Side-chain changes in a minibinder against a DUF1508 protein

A tryptophan, the only one in the binding site, sat on a strand of the target, a DUF1508 domain-containing protein from Rhodospirillales. The site also took in a neighbouring strand, a helix and a lysine-rich loop. Structures and mutation effects alike were inferred by computational prediction rather than measured.

Target sequence: MSAGEAPKHKAPKHKAPKYKVYKDHRNEWRWTFHAANGEAIAVSSEGYTAERDCLHGIALMKSSNDAVVLVEE

Starting 74-residue minibinder: SRPEEVLRLLAAAARRAARRRGMRLSYRIEPPDDGSVAYFTMTDKRGRATYFAYYVEVEGSTIVIYHFPVPPHQ

Computed backbone of the complex, before any changes:
Amino acid sequence: MSAGEAPKHKAPKHKAPKYKVYKDHRNEWRWTFHAANGEAIAVSSEGYTAERDCLHGIALMKSSNDAVVLVEE
Amino acid sequence: SRPEEVLRLLAAAARRAARRRGMRLSYRIEPPDDGSVAYFTMTDKRGRATYFAYYVEVEGSTIVIYHFPVPPHQ
């Protein structure tokens, strides 16, 4: 039994959260995260010269579910 | 293909991030010769697995990446 195999899933095209990855006017890679309603709700902190570093930031967002949330006054 | 290139970069980055947290990551890109979707299994140190996917398409000069959880069984 292939217990670790992910089920197939058709990718949603409308009303689905997505990252848009693009080069800015300084020729650096950036991403913007859009919620299901299409609103941009998060952006990369800076531009990256290497595409892989920009994509690395997206992979880190997946692991952020367990990140500590600090509220400071 | 451009989507497959992006998926492989995402997978490499995701594996590095998982390793830093003591987790294992495996993945499959489909279709095998010109893939646009990657299905991931991420297993924690207790053996519990979660599943997600990236689907990549290109719109002009913009790369669009859908990231979504894949439910286990219904």

The binder's first helix lay against the target helix, while its fourth strand formed backbone hydrogen bonds with target Y19 and V21. Each variant was made from, and compared with, the best sequence so far, called the working design.

What L10F did to predicted binding was reduce it. In the binder's first helix, the leucine had rested against target L55 and I58. The phenylalanine kept I58 but traded L55 for A59, and binder F52 lost contact with target K62. The rigid ring probably fitted this nonpolar patch less well, and leucine stayed.

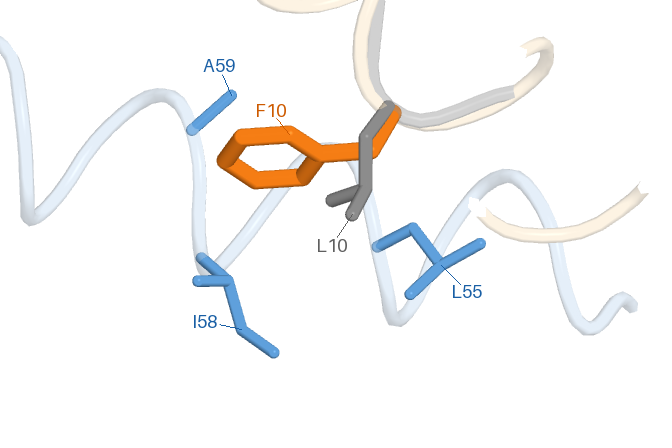
L10F beside target L55, I58 and A59, with the old side chain gray, the new one orange and target residues blue. Throughout, dashed lines are the polar contacts of just the one model drawn; the discussion ignores those that don't recur across predictions.

R28W, in the first strand, was likely a wash. Neither arginine nor tryptophan made lasting contact with the target, so the added aromatic surface apparently had no partner. Like every neutral mutation, it was not carried forward.

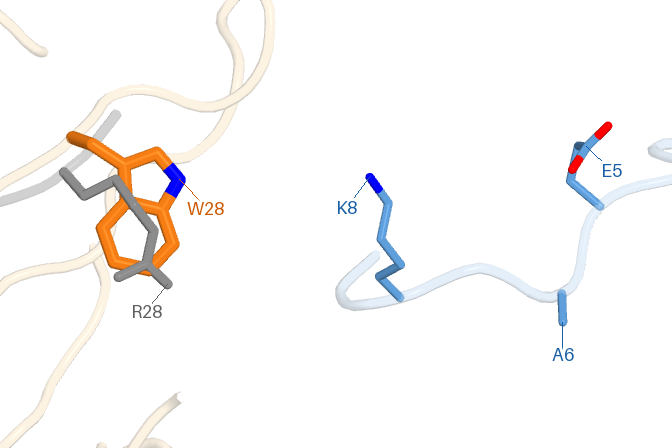
R28W with target E5, A6 and K8.

Under the R2V variant, interaction with the target was predicted to be unaffected. The arginine, early in the first helix, had formed a salt bridge with target E51, whereas valine held no steady contact. Charge pairs often contribute little when water competes for them, which may have applied here.

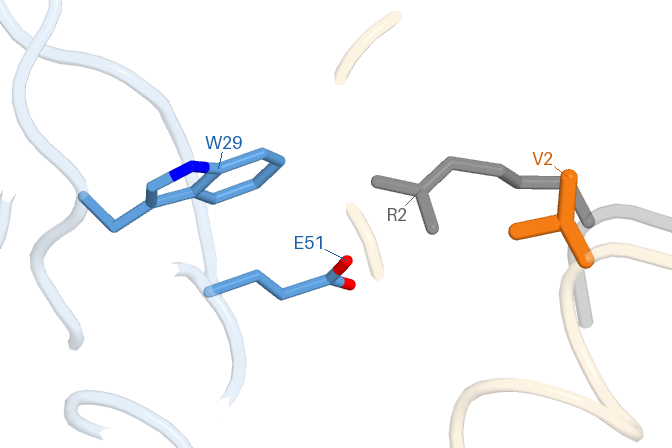
R2V with target W29 and E51.

Per the model, I63V probably left recognition of the target intact. The shorter side chain on the fourth strand no longer reached target W29, but the backbone hydrogen bond to target V21 survived. Both residues are beta-branched and suit strands, and the tryptophan contact seemed dispensable.

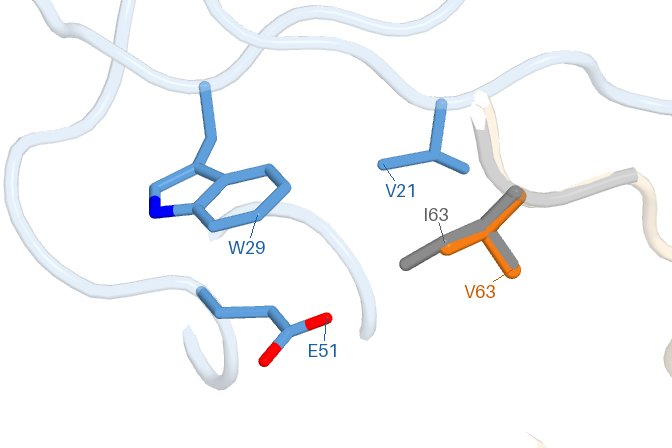
I63V with target V21, W29 and E51.

Modelled binding after L10A moved downward. Leucine had touched target L55 and I58, but with alanine the binder could not be placed reliably, leaving no new contacts to read. Loss of hydrophobic packing was a plausible cause, and the working design stood.

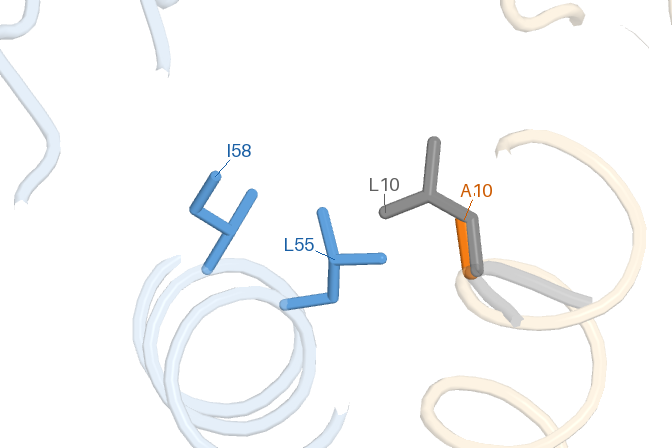
L10A with target L55 and I58.

The effect of A17I on predicted binding was to improve it. Alanine at this first-helix position had made no stable contact, while isoleucine reached target A59 and L60. The larger nonpolar side chain probably extended the packing between the two helices. A17I entered the working design.

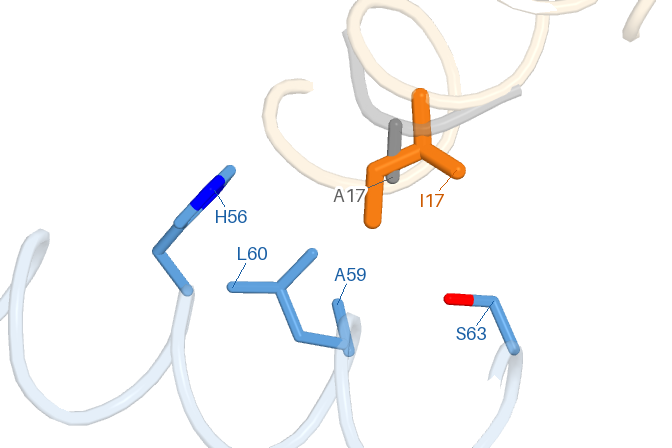
A17I with target H56, A59, L60 and S63.

Y39F, in the second strand, likely made no difference. Removing the hydroxyl cost a hydrogen bond to the backbone of target H9, although the ring still lay against that residue. The bond appeared to be worth little.

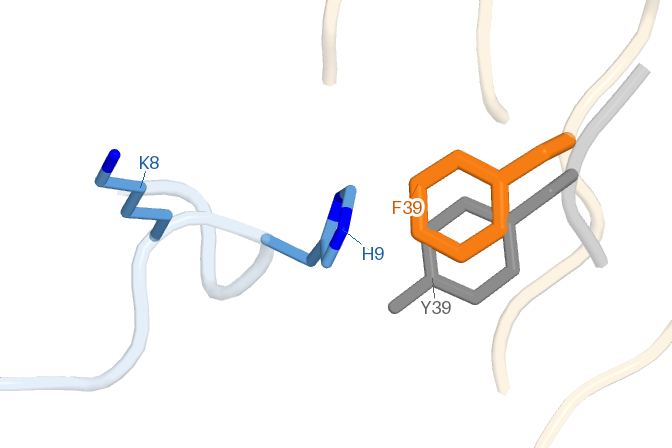
Y39F with target K8 and H9.

With Y55A, the interaction was expected to be unchanged. The third-strand tyrosine had leaned on A11 and P12 in the target's loop, and alanine gave up both. That loop may be too flexible to reward such packing.

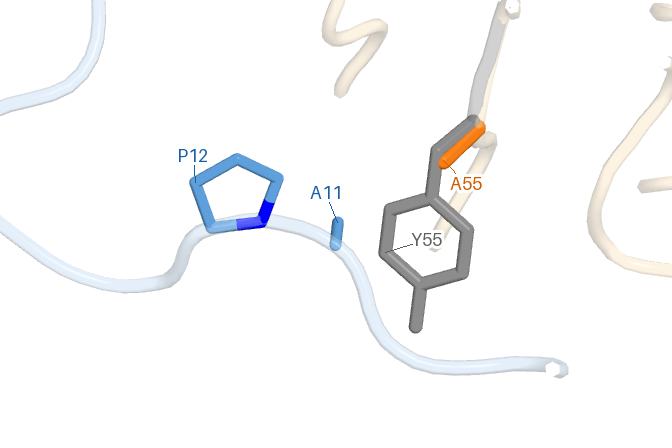
Y55A with target A11 and P12.

According to the model, A14H probably enhanced recognition greatly. Alanine in the first helix had only grazed target A59, whereas histidine settled against both A59 and K62. Binder I17 also gained contact with target S63, and binder I63 with target V21. The polar ring may have filled a gap beside the lysine and seated the whole binder more closely. A14H was carried forward with A17I.

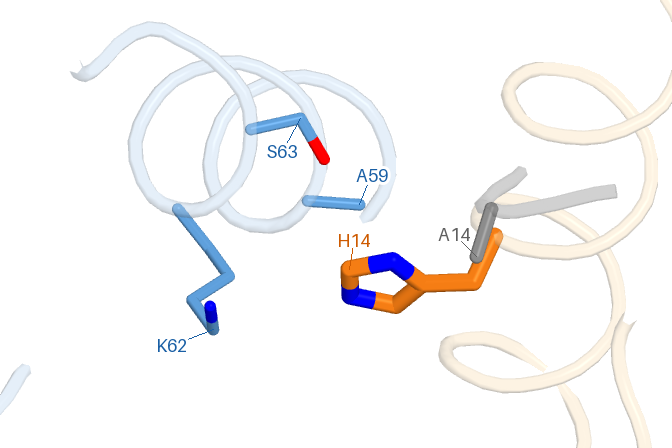
A14H with target A59, K62 and S63.

Computed binding after H67P moved upward. This fourth-strand residue switched partners from target K62 to Y19, and neighbouring binder Y66 gained packing against target K13 and a hydrogen bond to its backbone. Proline often sits well against aromatic rings, and its rigidity may also have steadied this stretch of chain. H67P joined the working design.

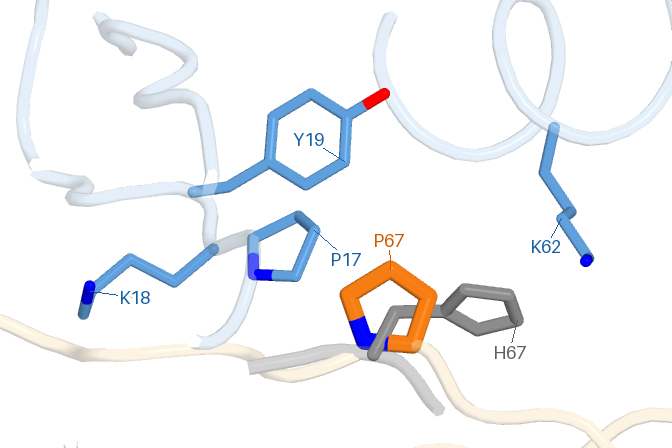
H67P with target P17, K18, Y19 and K62.

What L10Y did to predicted binding was reduce it sharply. Tyrosine kept leucine's contacts with target L55 and I58 and added A59, but the surroundings rearranged. Binder I17 and R21 lost their packing against target S63, as did binder I63 against target V21. New contacts from binder I17, D34 and Y54 to target H56, K10 and K62, respectively, did not compensate. Taken with phenylalanine and alanine, this suggested a space suited to leucine's size and shape, and leucine was retained.

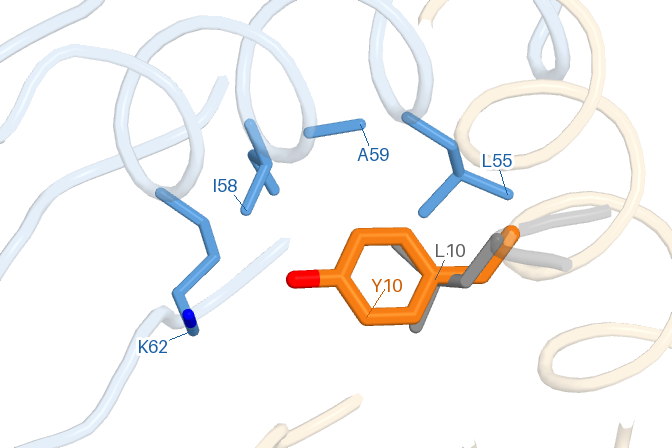
L10Y with target L55, I58, A59 and K62.

E30L was likely neutral. Neither glutamate nor leucine engaged the target steadily from this binder loop, which probably explained why removing the charge mattered little. Binder Y66 lost its hydrogen bond to target K13 at no evident cost.

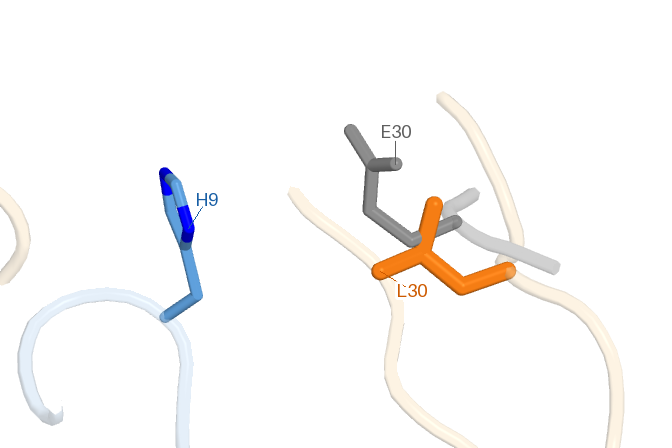
E30L with target H9.

Under Y39F, now made in the updated working design, the predicted interaction was again unaffected. By this stage the tyrosine only brushed target H9, and phenylalanine had no persistent partner. Binder Y66 lost both its hydrogen bond and its packing with target K13, suggesting that neither was essential.

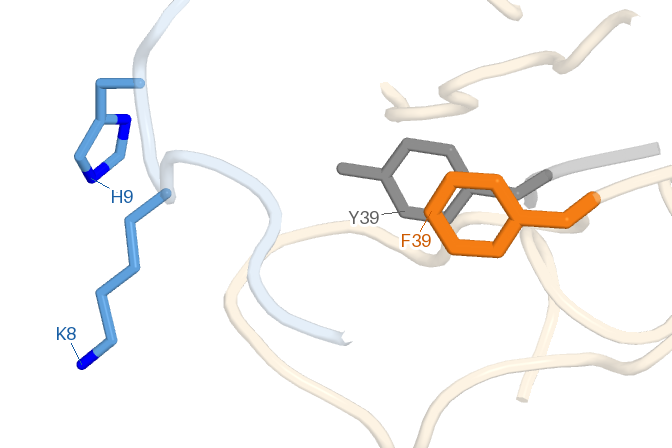
Y39F in the updated working design, with target K8 and H9.

Per the model, Y55Q probably preserved recognition. The tyrosine, by then resting on target K13, gave way to a glutamine that touched target K10, and binder I63 lost its packing against target V21. As with alanine, the position seemed not to need a ring.

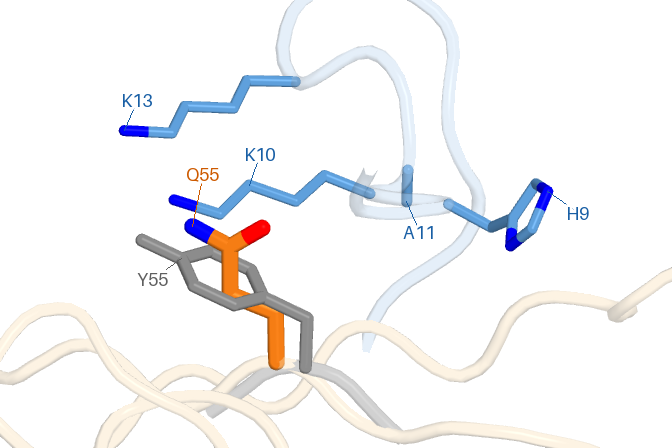
Y55Q with target H9, K10, A11 and K13.

Modelled binding after E30F moved neither up nor down. Unlike glutamate, phenylalanine reached target P7, which binder Y39 now touched too, while binder Y66 lost its hydrogen bond to target K13. Extra packing near the target's N-terminus apparently brought no net benefit.

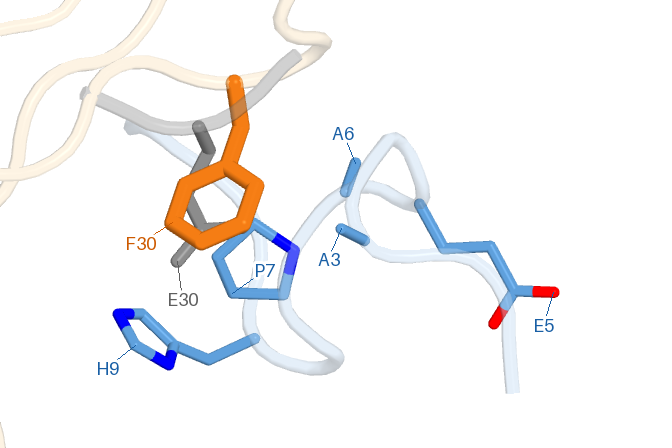
E30F with target A3, E5, A6, P7 and H9.

Y66F did essentially nothing to predicted binding. On the fourth strand, the ring still met target A16 and K18 and picked up P12, but gave up its packing and hydrogen bond with K13. The hydroxyl therefore looked optional.

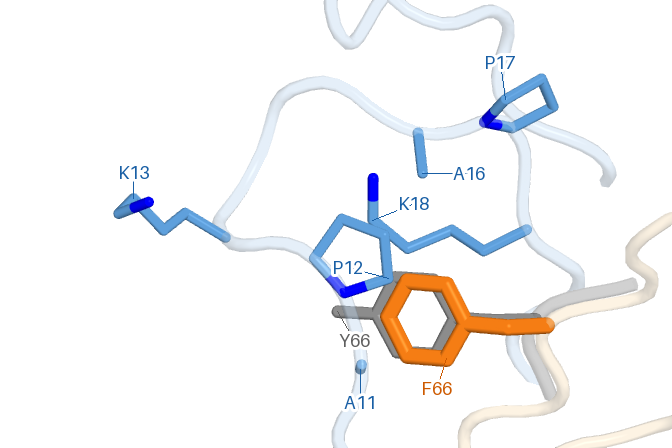
Y66F with target P12, K13, A16 and K18.

Y66I was likely a wash as well. Isoleucine kept tyrosine's packing against target K13 and K18 but lost A16 and the hydrogen bond, while binder P67 gained contact with target K62. A strand-friendly aliphatic residue seemed to serve as well as an aromatic one.

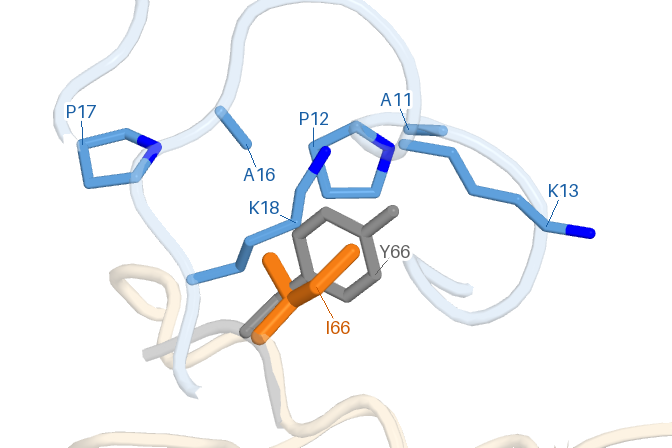
Y66I with target P12, K13, A16 and K18.

Under the I65W variant, interaction was predicted to be strongly disfavoured. The fourth-strand isoleucine had formed a backbone hydrogen bond with target Y19. Tryptophan instead pressed against target Y19 and K62, and the binder shifted. Binder I63 lost its backbone bond to target V21, and binder T62 and L10 parted from target K20 and I58, respectively. The bulky indole probably pried the paired strands apart, and the mutation was dropped.

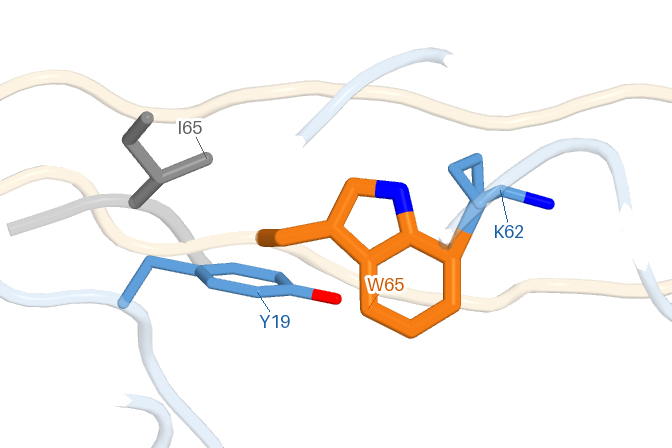
I65W with target Y19 and K62, the old binder laid onto the new pose.

The best design combined A14H, A17I and H67P. It was predicted to bind far better than the start, with a confidently modelled interface.

Final sequence: SRPEEVLRLLAAAHRRIARRRGMRLSYRIEPPDDGSVAYFTMTDKRGRATYFAYYVEVEGSTIVIYPFPVPPHQ

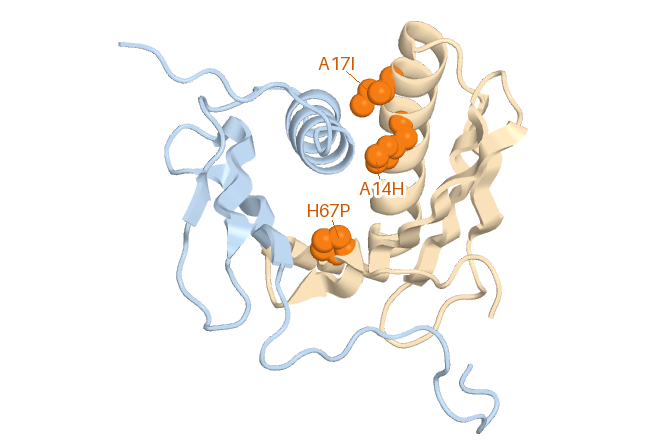
The final complex, with the target pale blue, the binder pale orange and side chains that differ from the start as orange spheres.

The predictions favoured a binder that held the target's helix and strand together. On the binder's first helix, that meant leucine at position 10 against target L55 and I58, histidine at 14 against target A59 and K62, and a branched hydrophobic isoleucine at 17 against target A59, L60 and S63. On the fourth strand, they favoured compact beta-branched residues at 63 and 65, keeping the backbone bonds to target V21 and Y19, with proline at 67 against target Y19.

They disfavoured aromatic rings or alanine at binder position 10, and the bulk of tryptophan at 65. Binder position 66 accepted either aromatic or aliphatic side chains, and the substitutions tried at 2, 28, 30, 39 and 55 offered no predicted gain, even when they added contact with the target's lysine-rich loop.